Interviewer: The target is a STAS/SEC14 domain-containing protein from Cytophagales.

Target sequence: MILLEKSKGVLEYDESTPCVIGRFTGFMKSDEFRAFLLKGLEYCIQYKPEGKDIMWLADTRSHSVQQKEDTDWVATHWNPKALEAGIRYVAFIVPENVFGEMAVKNYMNQSTKYGGKTLHIGMFSTANQAKEWFKKEAKVEV

Starting nanobody, numbered sequentially along the chain: QVQLQESGGGLVQAGGSLRLSCAASGNLSLYLFAGWYRQAPGKEREFVAAILVGIIKNYADSVKGRFTISRDNAKNTVYLQMNSLKPEDTAVYYCASGFGEYWGQGTQVTVSS

The two are predicted to dock like this:
């Protein structure tokens, strides 16, 4: 389901996973980029099931270049807000040649700590790989 | 125009160490992808190491345990620490970003036996 469609980016929701997908299709100026990511987070919060996880899925296959100031903003503003909202799973879709050049078969993933919370990060060549990874890894907290 | 600039190459004896740096000119972020590749004379360019989303690291088998890739968020710089260097590590080392869209001009590494 398309939630937001702009010339340089699309926000989609897949209830079967569930995930919100941010597809980057062109260069965004800083205000556009930050607004797009904040709106994506709003949809993650809106669609997050009670007591269950939702994945943020960034599709960077068509556009992967961002300004340093904007990636610094992600680290200092967006990521903390996402963690406070209960987001624990972040995936990136990258061009398939990235894996071929690195001699890695299908995907890579890693968990890391932010302020005592575990963030699960994955990198995949297709949206379906990311969704299957999330469904397998996500658990309901009791 | 965005450019990648490698530095830190040079001549070193076998068993020695070098640290390569890659910096982007302008506002280009090295966060999503930064990679090191190398090319020896008469050979194809080969993958050495990559760091993705500042966290996920991958290495060619020939350098695992000897080379370490890292990123400094404050400096927007990616490093390749090369330890236990061998003559077969002799090559021009290239930095790449943007999933292969941006490349540096390379820095020469020569390992003498």
């Amino acid at each position: 389901m398309i939630l937001l469609e702009k010339s340089k980016g699309v926000l989609e929701y897949d209830e079967s996973t569930p995930c919100v997908i941010g597809r980057f299709t062109g260069f965004m100026k800083s205000d556009e980029f930050r607004a797009f990511l904040l709106k994506g987070l709003e949809y993650c919060i809106q669609y997050k099931p009670e007591g269950k996880d939702i994945m943020w899925l960034a599709d960077t296959r068509s556009h992967s270049v961002q300004q340093k100031e904007d990636t610094d903003w992600v680290a200092t503003h967006w990521n903390p807000k996402a963690l406070e909202a209960g987001i624990r799973y972040v995936a990136f879709i990258v061009p398939e040649n990235v894996f071929g050049e690195m001699a890695v078969k299908n995907y890579m993933n890693q968990s890391t700590k932010y302020g005592g919370k575990t963030l699960h990060i994955g990198m995949f060549s297709t949206a379906n790989q990311a969704k299957e990874w999330f469904k397998k890894e996500a658990k309901v907290e009791v | 125009q965005v450019q990648l600039q490698e530095s830190g190459g040079g001549l070193v004896q076998a068993g020695g160490s070098l640290r390569l740096s890659c910096a982007a000119s302008g506002n280009l972020s090295l966060y999503l992808f930064a990679g090191w590749y190398r090319q020896a004379p008469g050979k194809e360019r080969e993958f050495v190491a990559a760091i993705l989303v500042g966290i996920i690291k991958n290495y060619a088998d020939s350098v695992k345990g000897r080379f370490t890739i890292s990123r400094d968020n404050a400096k927007n710089t990616v490093y390749l620490q090369m330890n236990s260097l061998k003559p077969e590590d002799t090559a021009v080392y290239y930095c790449a970003s943007g999933f292969g869209e941006y490349w540096g001009q390379g820095t020469q590494v020569t390992v003498s036996s």

All structures and binding effects here are predictions from computer-built interfaces, not measurements.

What does L52N do in the binder's CDR2?

Designer: The modelled interaction gets much weaker. Leucine rests against the target's M102, M108 and M123, whereas with asparagine no reliable pose emerges. A polar amide is probably a poor partner for these greasy methionines.

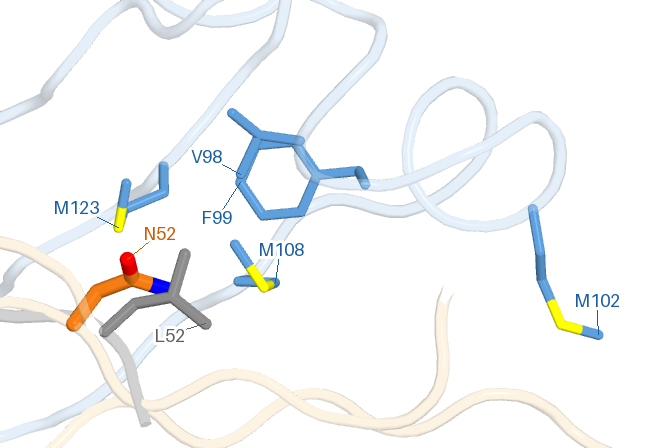
L52N beside target residues M102, M108 and M123, with the old side chain gray, the new one orange and the target's residues blue. Dashes in these pictures mark polar contacts in a single prediction; a bond that most other predictions lack is treated as absent in the text.

Interviewer: And N27S, in CDR1?

Designer: The modelled interface is essentially unchanged, so the parent sequence stays. Both residues hydrogen-bond to the target's K68 from backbone to backbone, which may be why the side chain matters little.

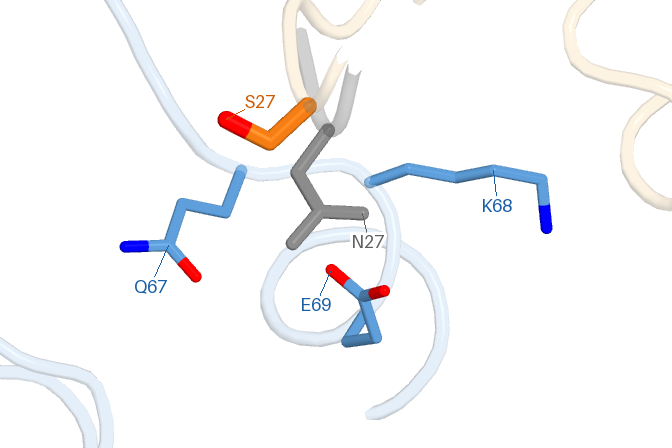
N27S with target residues Q67, K68 and E69.

Interviewer: What about L32N in CDR1 together with E101F in CDR3?

Designer: The modelled interface deteriorates sharply. In the parent sequence, L32 lies against the target's F92, and the binder's E101 only grazes target V65. The variant has no dependable placement. Losing a hydrophobic partner for F92 could be responsible, but the two mutations cannot be separated.

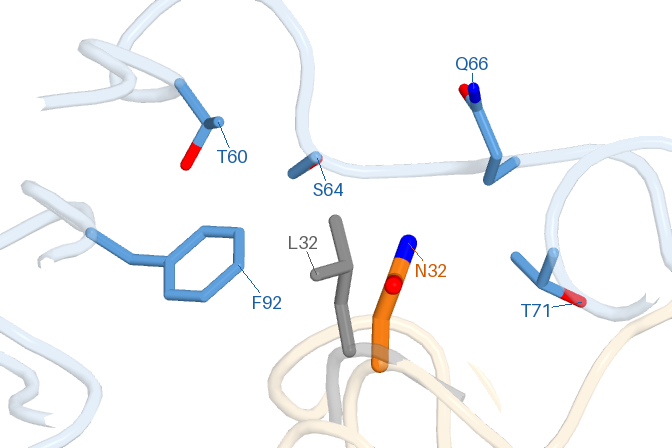
L32N near target residues T60, S64 and F92.

Interviewer: How does F33Y in CDR1 fare alongside N58G in CDR2?

Designer: Together they make the modelled interaction stronger, and this variant becomes the parent sequence. Tyrosine keeps phenylalanine's contact with the target's V98. Glycine gives up asparagine's contact with target M108 and just brushes M102. Meanwhile, the binder's L52 reaches target V98, and its V53 reaches M123. CDR2 may settle better against the hydrophobic surface, though neither mutation can take the credit alone.

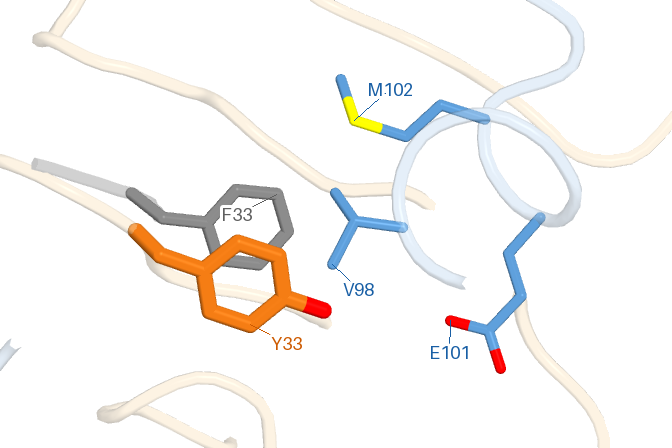
F33Y with target residues V98, E101 and M102.

Interviewer: Suppose that position then takes Y33I?

Designer: There is a steep deterioration in the modelled interface. Tyrosine sits against the target's V98, while isoleucine hardly reaches V98 or S64. The binder's L52 also loses V98, and V53 loses M123. Hydrophobicity alone seems insufficient here, and the reach and flat face of a ring probably matter.

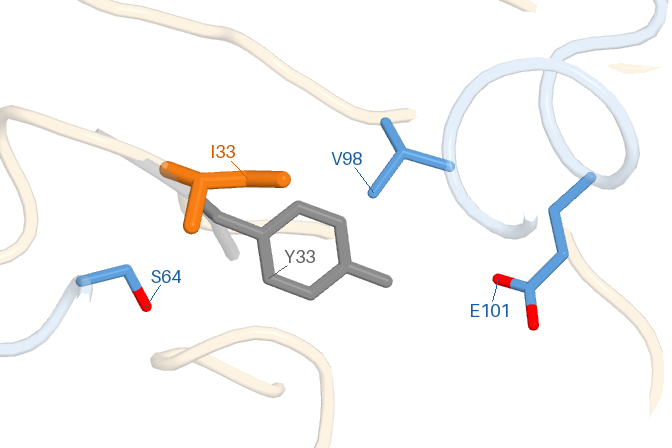
Y33I near target residues S64, V98 and E101.

Interviewer: What happens with L52I?

Designer: The modelled interaction weakens. Isoleucine retains the target's M102 and M123 but loses V98, although the binder's S29 gains contact with target K68. Isoleucine is as greasy as leucine but branches closer to the backbone, so shape is the likely problem.

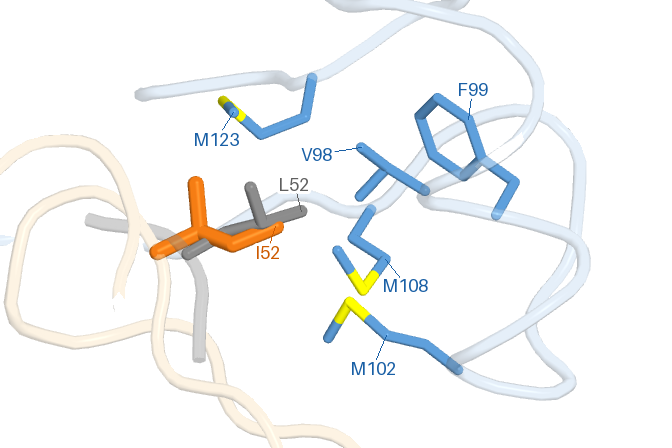
L52I among target residues V98, M102 and M123.

Interviewer: And A50K in CDR2, combined with F99M in CDR3?

Designer: That pair leaves the modelled interaction far weaker. The binder's A50 normally tucks against target M102, and its F99 against S64, V94, P95 and V98. The variant yields no trustworthy pose. Lysine may force bulk and charge into a tight nonpolar spot, and methionine lacks the rigid ring, so either could be at fault.

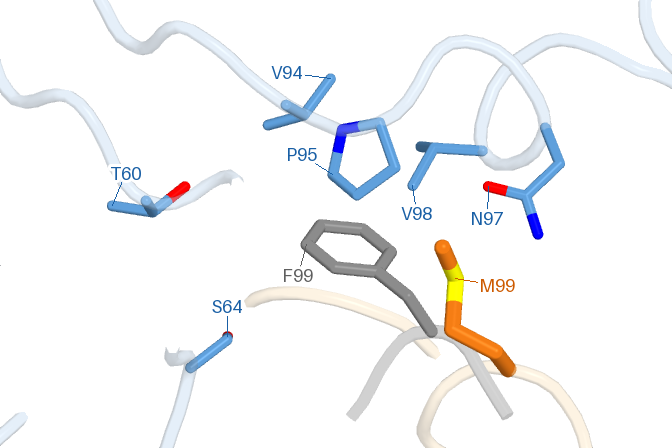
F99M with target residues S64, V94, P95 and V98.

Interviewer: What does A50P do by itself?

Designer: The modelled interface deteriorates badly. Alanine touches the target's M102, but with proline the complex cannot be placed with confidence. Proline lacks a backbone NH and restricts the chain's geometry, so it may distort the strand leading into CDR2.

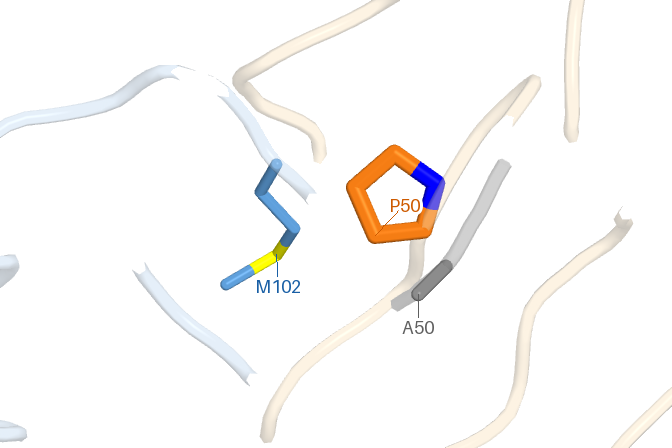
A50P beside target residue M102.

Interviewer: How about L32Y in CDR1?

Designer: The modelled interaction gets weaker. Tyrosine keeps leucine's contacts with the target's T60, S64 and F92, and adds a hydrogen bond to T60. Elsewhere, the binder's S29 gains contact with target K68, while framework N73 loses a backbone hydrogen bond to it. The larger ring may nudge the loop, but the contacts do not clearly explain the decline.

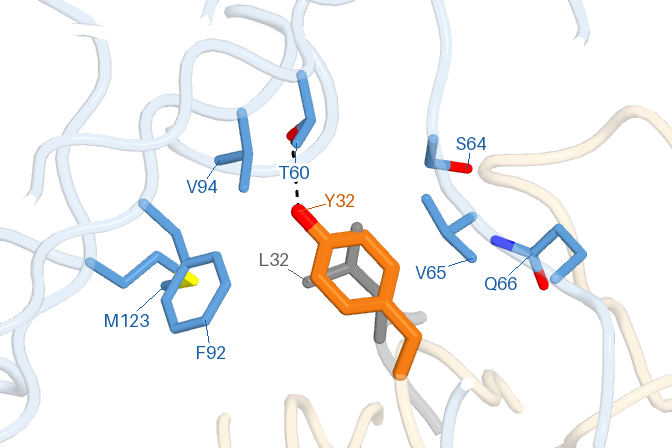
L32Y with target residues T60, S64 and F92.

Interviewer: What comes of S29Y in CDR1 with I55L in CDR2?

Designer: The modelled interface deteriorates. Y29 keeps the backbone bond to the target's Q66 and leans on K68 and T71, but loses serine's hydrogen bond to T71. L55 lets go of target Q110 and finds no steady replacement. The binder's I56 trades target M108 for Y107, L52 loses V98, and N73 loses its bond to K68. With both loops disturbed, the blame cannot be assigned.

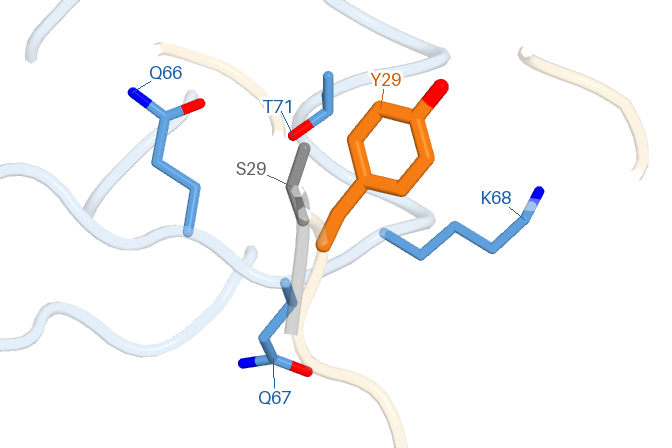
S29Y near target residues Q66, K68 and T71.

Interviewer: And F99Y in CDR3?

Designer: This improves the modelled interface, and it joins the parent sequence. The ring still lies against the target's S64, V94, P95 and V98, and now also touches and hydrogen-bonds to T60. The binder's L28 picks up target F27 as well. The hydroxyl probably helps by adding a polar anchor while the existing packing survives.

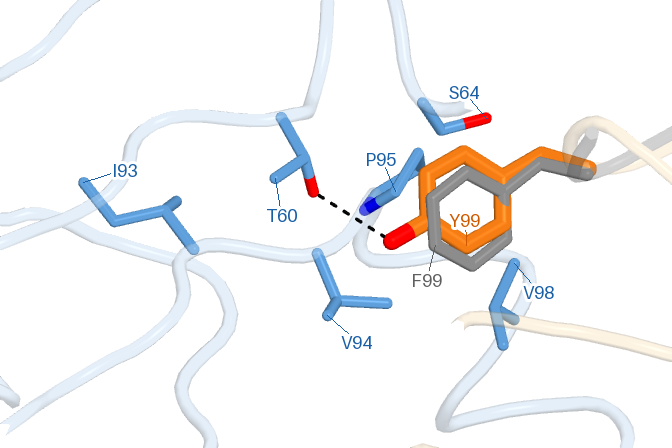
F99Y with target residues T60, S64, V94, P95 and V98.

Interviewer: What does S29Y do alone in this parent sequence?

Designer: It makes the modelled interaction much weaker. The backbone bond to target Q66 persists and the ring meets K68 and T71, but the hydrogen bond to T71 disappears again. Framework N76 also loses target K68. Serine's short reach seems to put its hydroxyl where T71 can use it, while tyrosine's lies too far out.

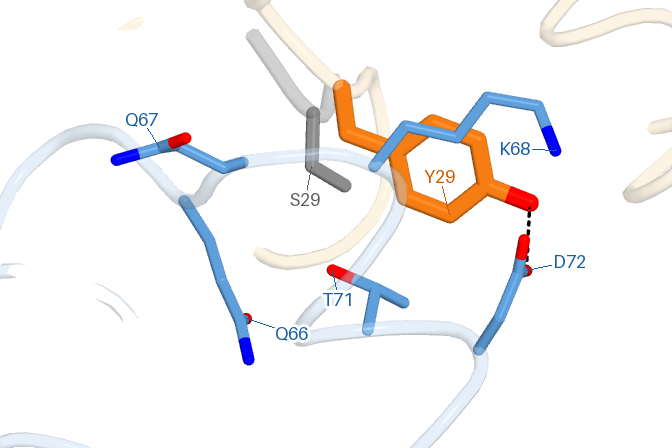
S29Y among target residues Q66, K68, T71 and D72.

Interviewer: What about L52F?

Designer: The modelled interaction gets stronger, so the parent sequence takes this mutation. In this background, leucine contacts the target's M102 and M123. Phenylalanine keeps both and extends to F92 and V94, suggesting that it fills the hydrophobic patch more completely. The binder's N27 and S29 also gain target Q67, and Y33 gains M102. Those gains apparently outweigh L28 losing target F27, V53 losing M123, and N73 losing its bond to K68.

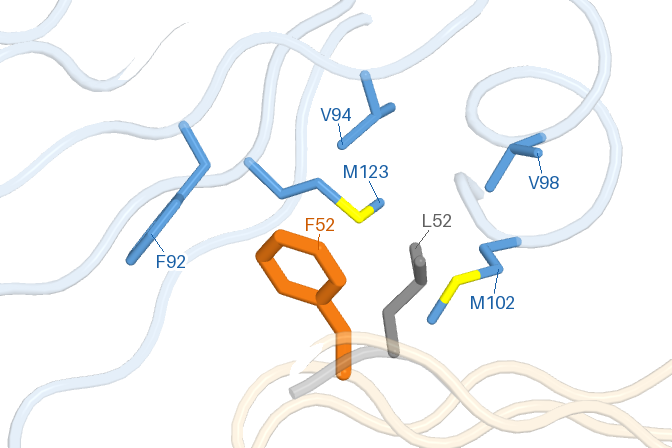
L52F with target residues F92, V94, M102 and M123.

Interviewer: And F52N from there?

Designer: The modelled interface deteriorates severely. Asparagine holds on to the target's M123 but gives up F92, V94 and M102. The binder's Y33 and A50 lose M102 too, and S29 loses Q67. As with L52N, a small polar group seems unable to cover this patch, and the neighboring contacts may depend on that coverage.

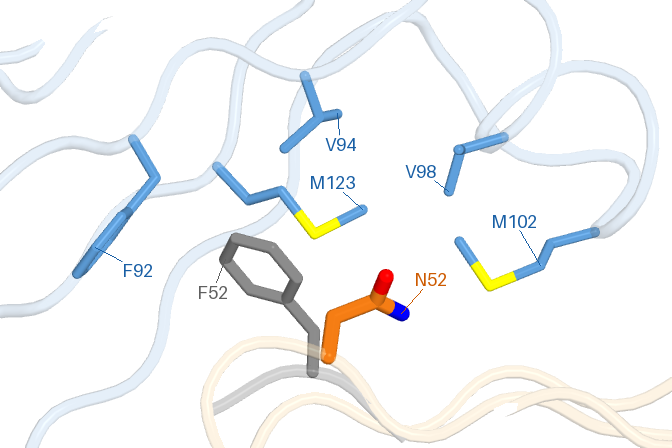
F52N near target residues F92, V94, M102 and M123.

Interviewer: How does K57T fare in CDR2?

Designer: The modelled interaction becomes far weaker. Lysine only skims the target's M102 and M108, and threonine skims M108, so direct contacts explain little. Elsewhere, the binder's I56 gains target I121, but Y33 loses M102, and framework Y37 loses its hydrogen bond and packing with target E101. The effect may be indirect, through a shift in how the nanobody sits.

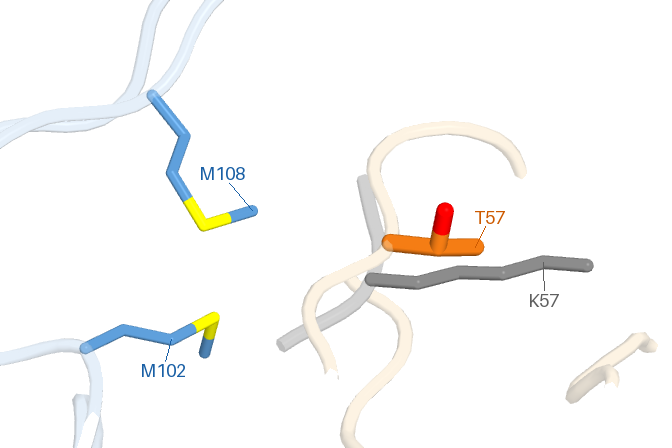
K57T beside target residues M102 and M108.

Interviewer: What does Y99G do?

Designer: It causes a large deterioration in the modelled interface. The hydrogen bond to the target's T60 vanishes, along with the ring's packing against T60, S64, V94, P95 and V98. Glycine offers only a backbone bond to target N97. The binder's S29 also loses its packing against target K68 and T71, and Y33 loses M102, though I56 gains I121. Removing the ring probably leaves a gap and loosens CDR3.

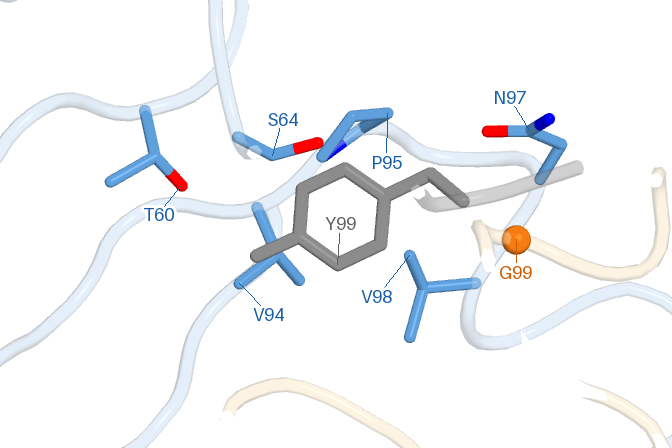
Y99G with target residues T60, V94, P95, N97 and V98.

Interviewer: Which design comes out best overall?

Designer: The one carrying F33Y, L52F, N58G and F99Y. Its modelled interaction is much stronger than the starting nanobody's, and its interface is predicted with confidence.

Final sequence: QVQLQESGGGLVQAGGSLRLSCAASGNLSLYLYAGWYRQAPGKEREFVAAIFVGIIKGYADSVKGRFTISRDNAKNTVYLQMNSLKPEDTAVYYCASGYGEYWGQGTQVTVSS

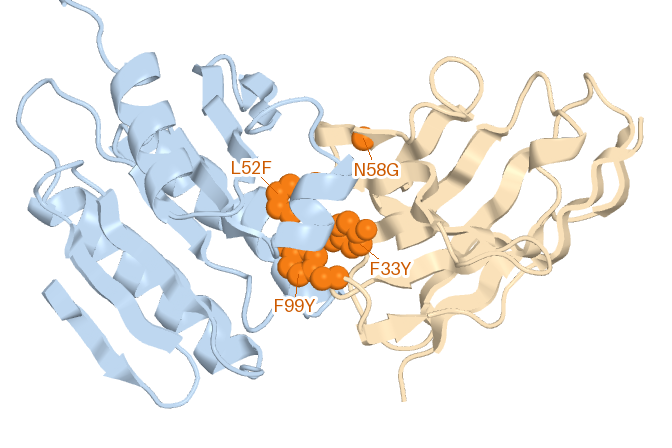
The whole final complex, with the target pale blue, the binder pale orange and the side chains that differ from the start as orange spheres.

Interviewer: So what does this target want from a binder?

Designer: The predictions favor aromatic side chains across its hydrophobic surface. At binder position 52, phenylalanine spans the target's F92, V94, M102 and M123. At 99, tyrosine covers V94, P95 and V98 while hydrogen-bonding to T60. At 33, a ring meets V98 and M102, with tyrosine arriving alongside glycine at 58.

Around those rings, the predictions favor keeping the binder's L32 against target F92, its small A50 against M102, and its S29 bonded to Q66 and T71. K57 is worth retaining despite its faint contacts, while position 27, which bonds through its backbone, accepts asparagine or serine.

They disfavor asparagine or isoleucine at 52, isoleucine at 33, glycine at 99, proline at 50 and threonine at 57. Tyrosine also fares poorly at 29 and 32, so a ring or an added hydrogen bond seems to help only where it fits the surrounding contacts.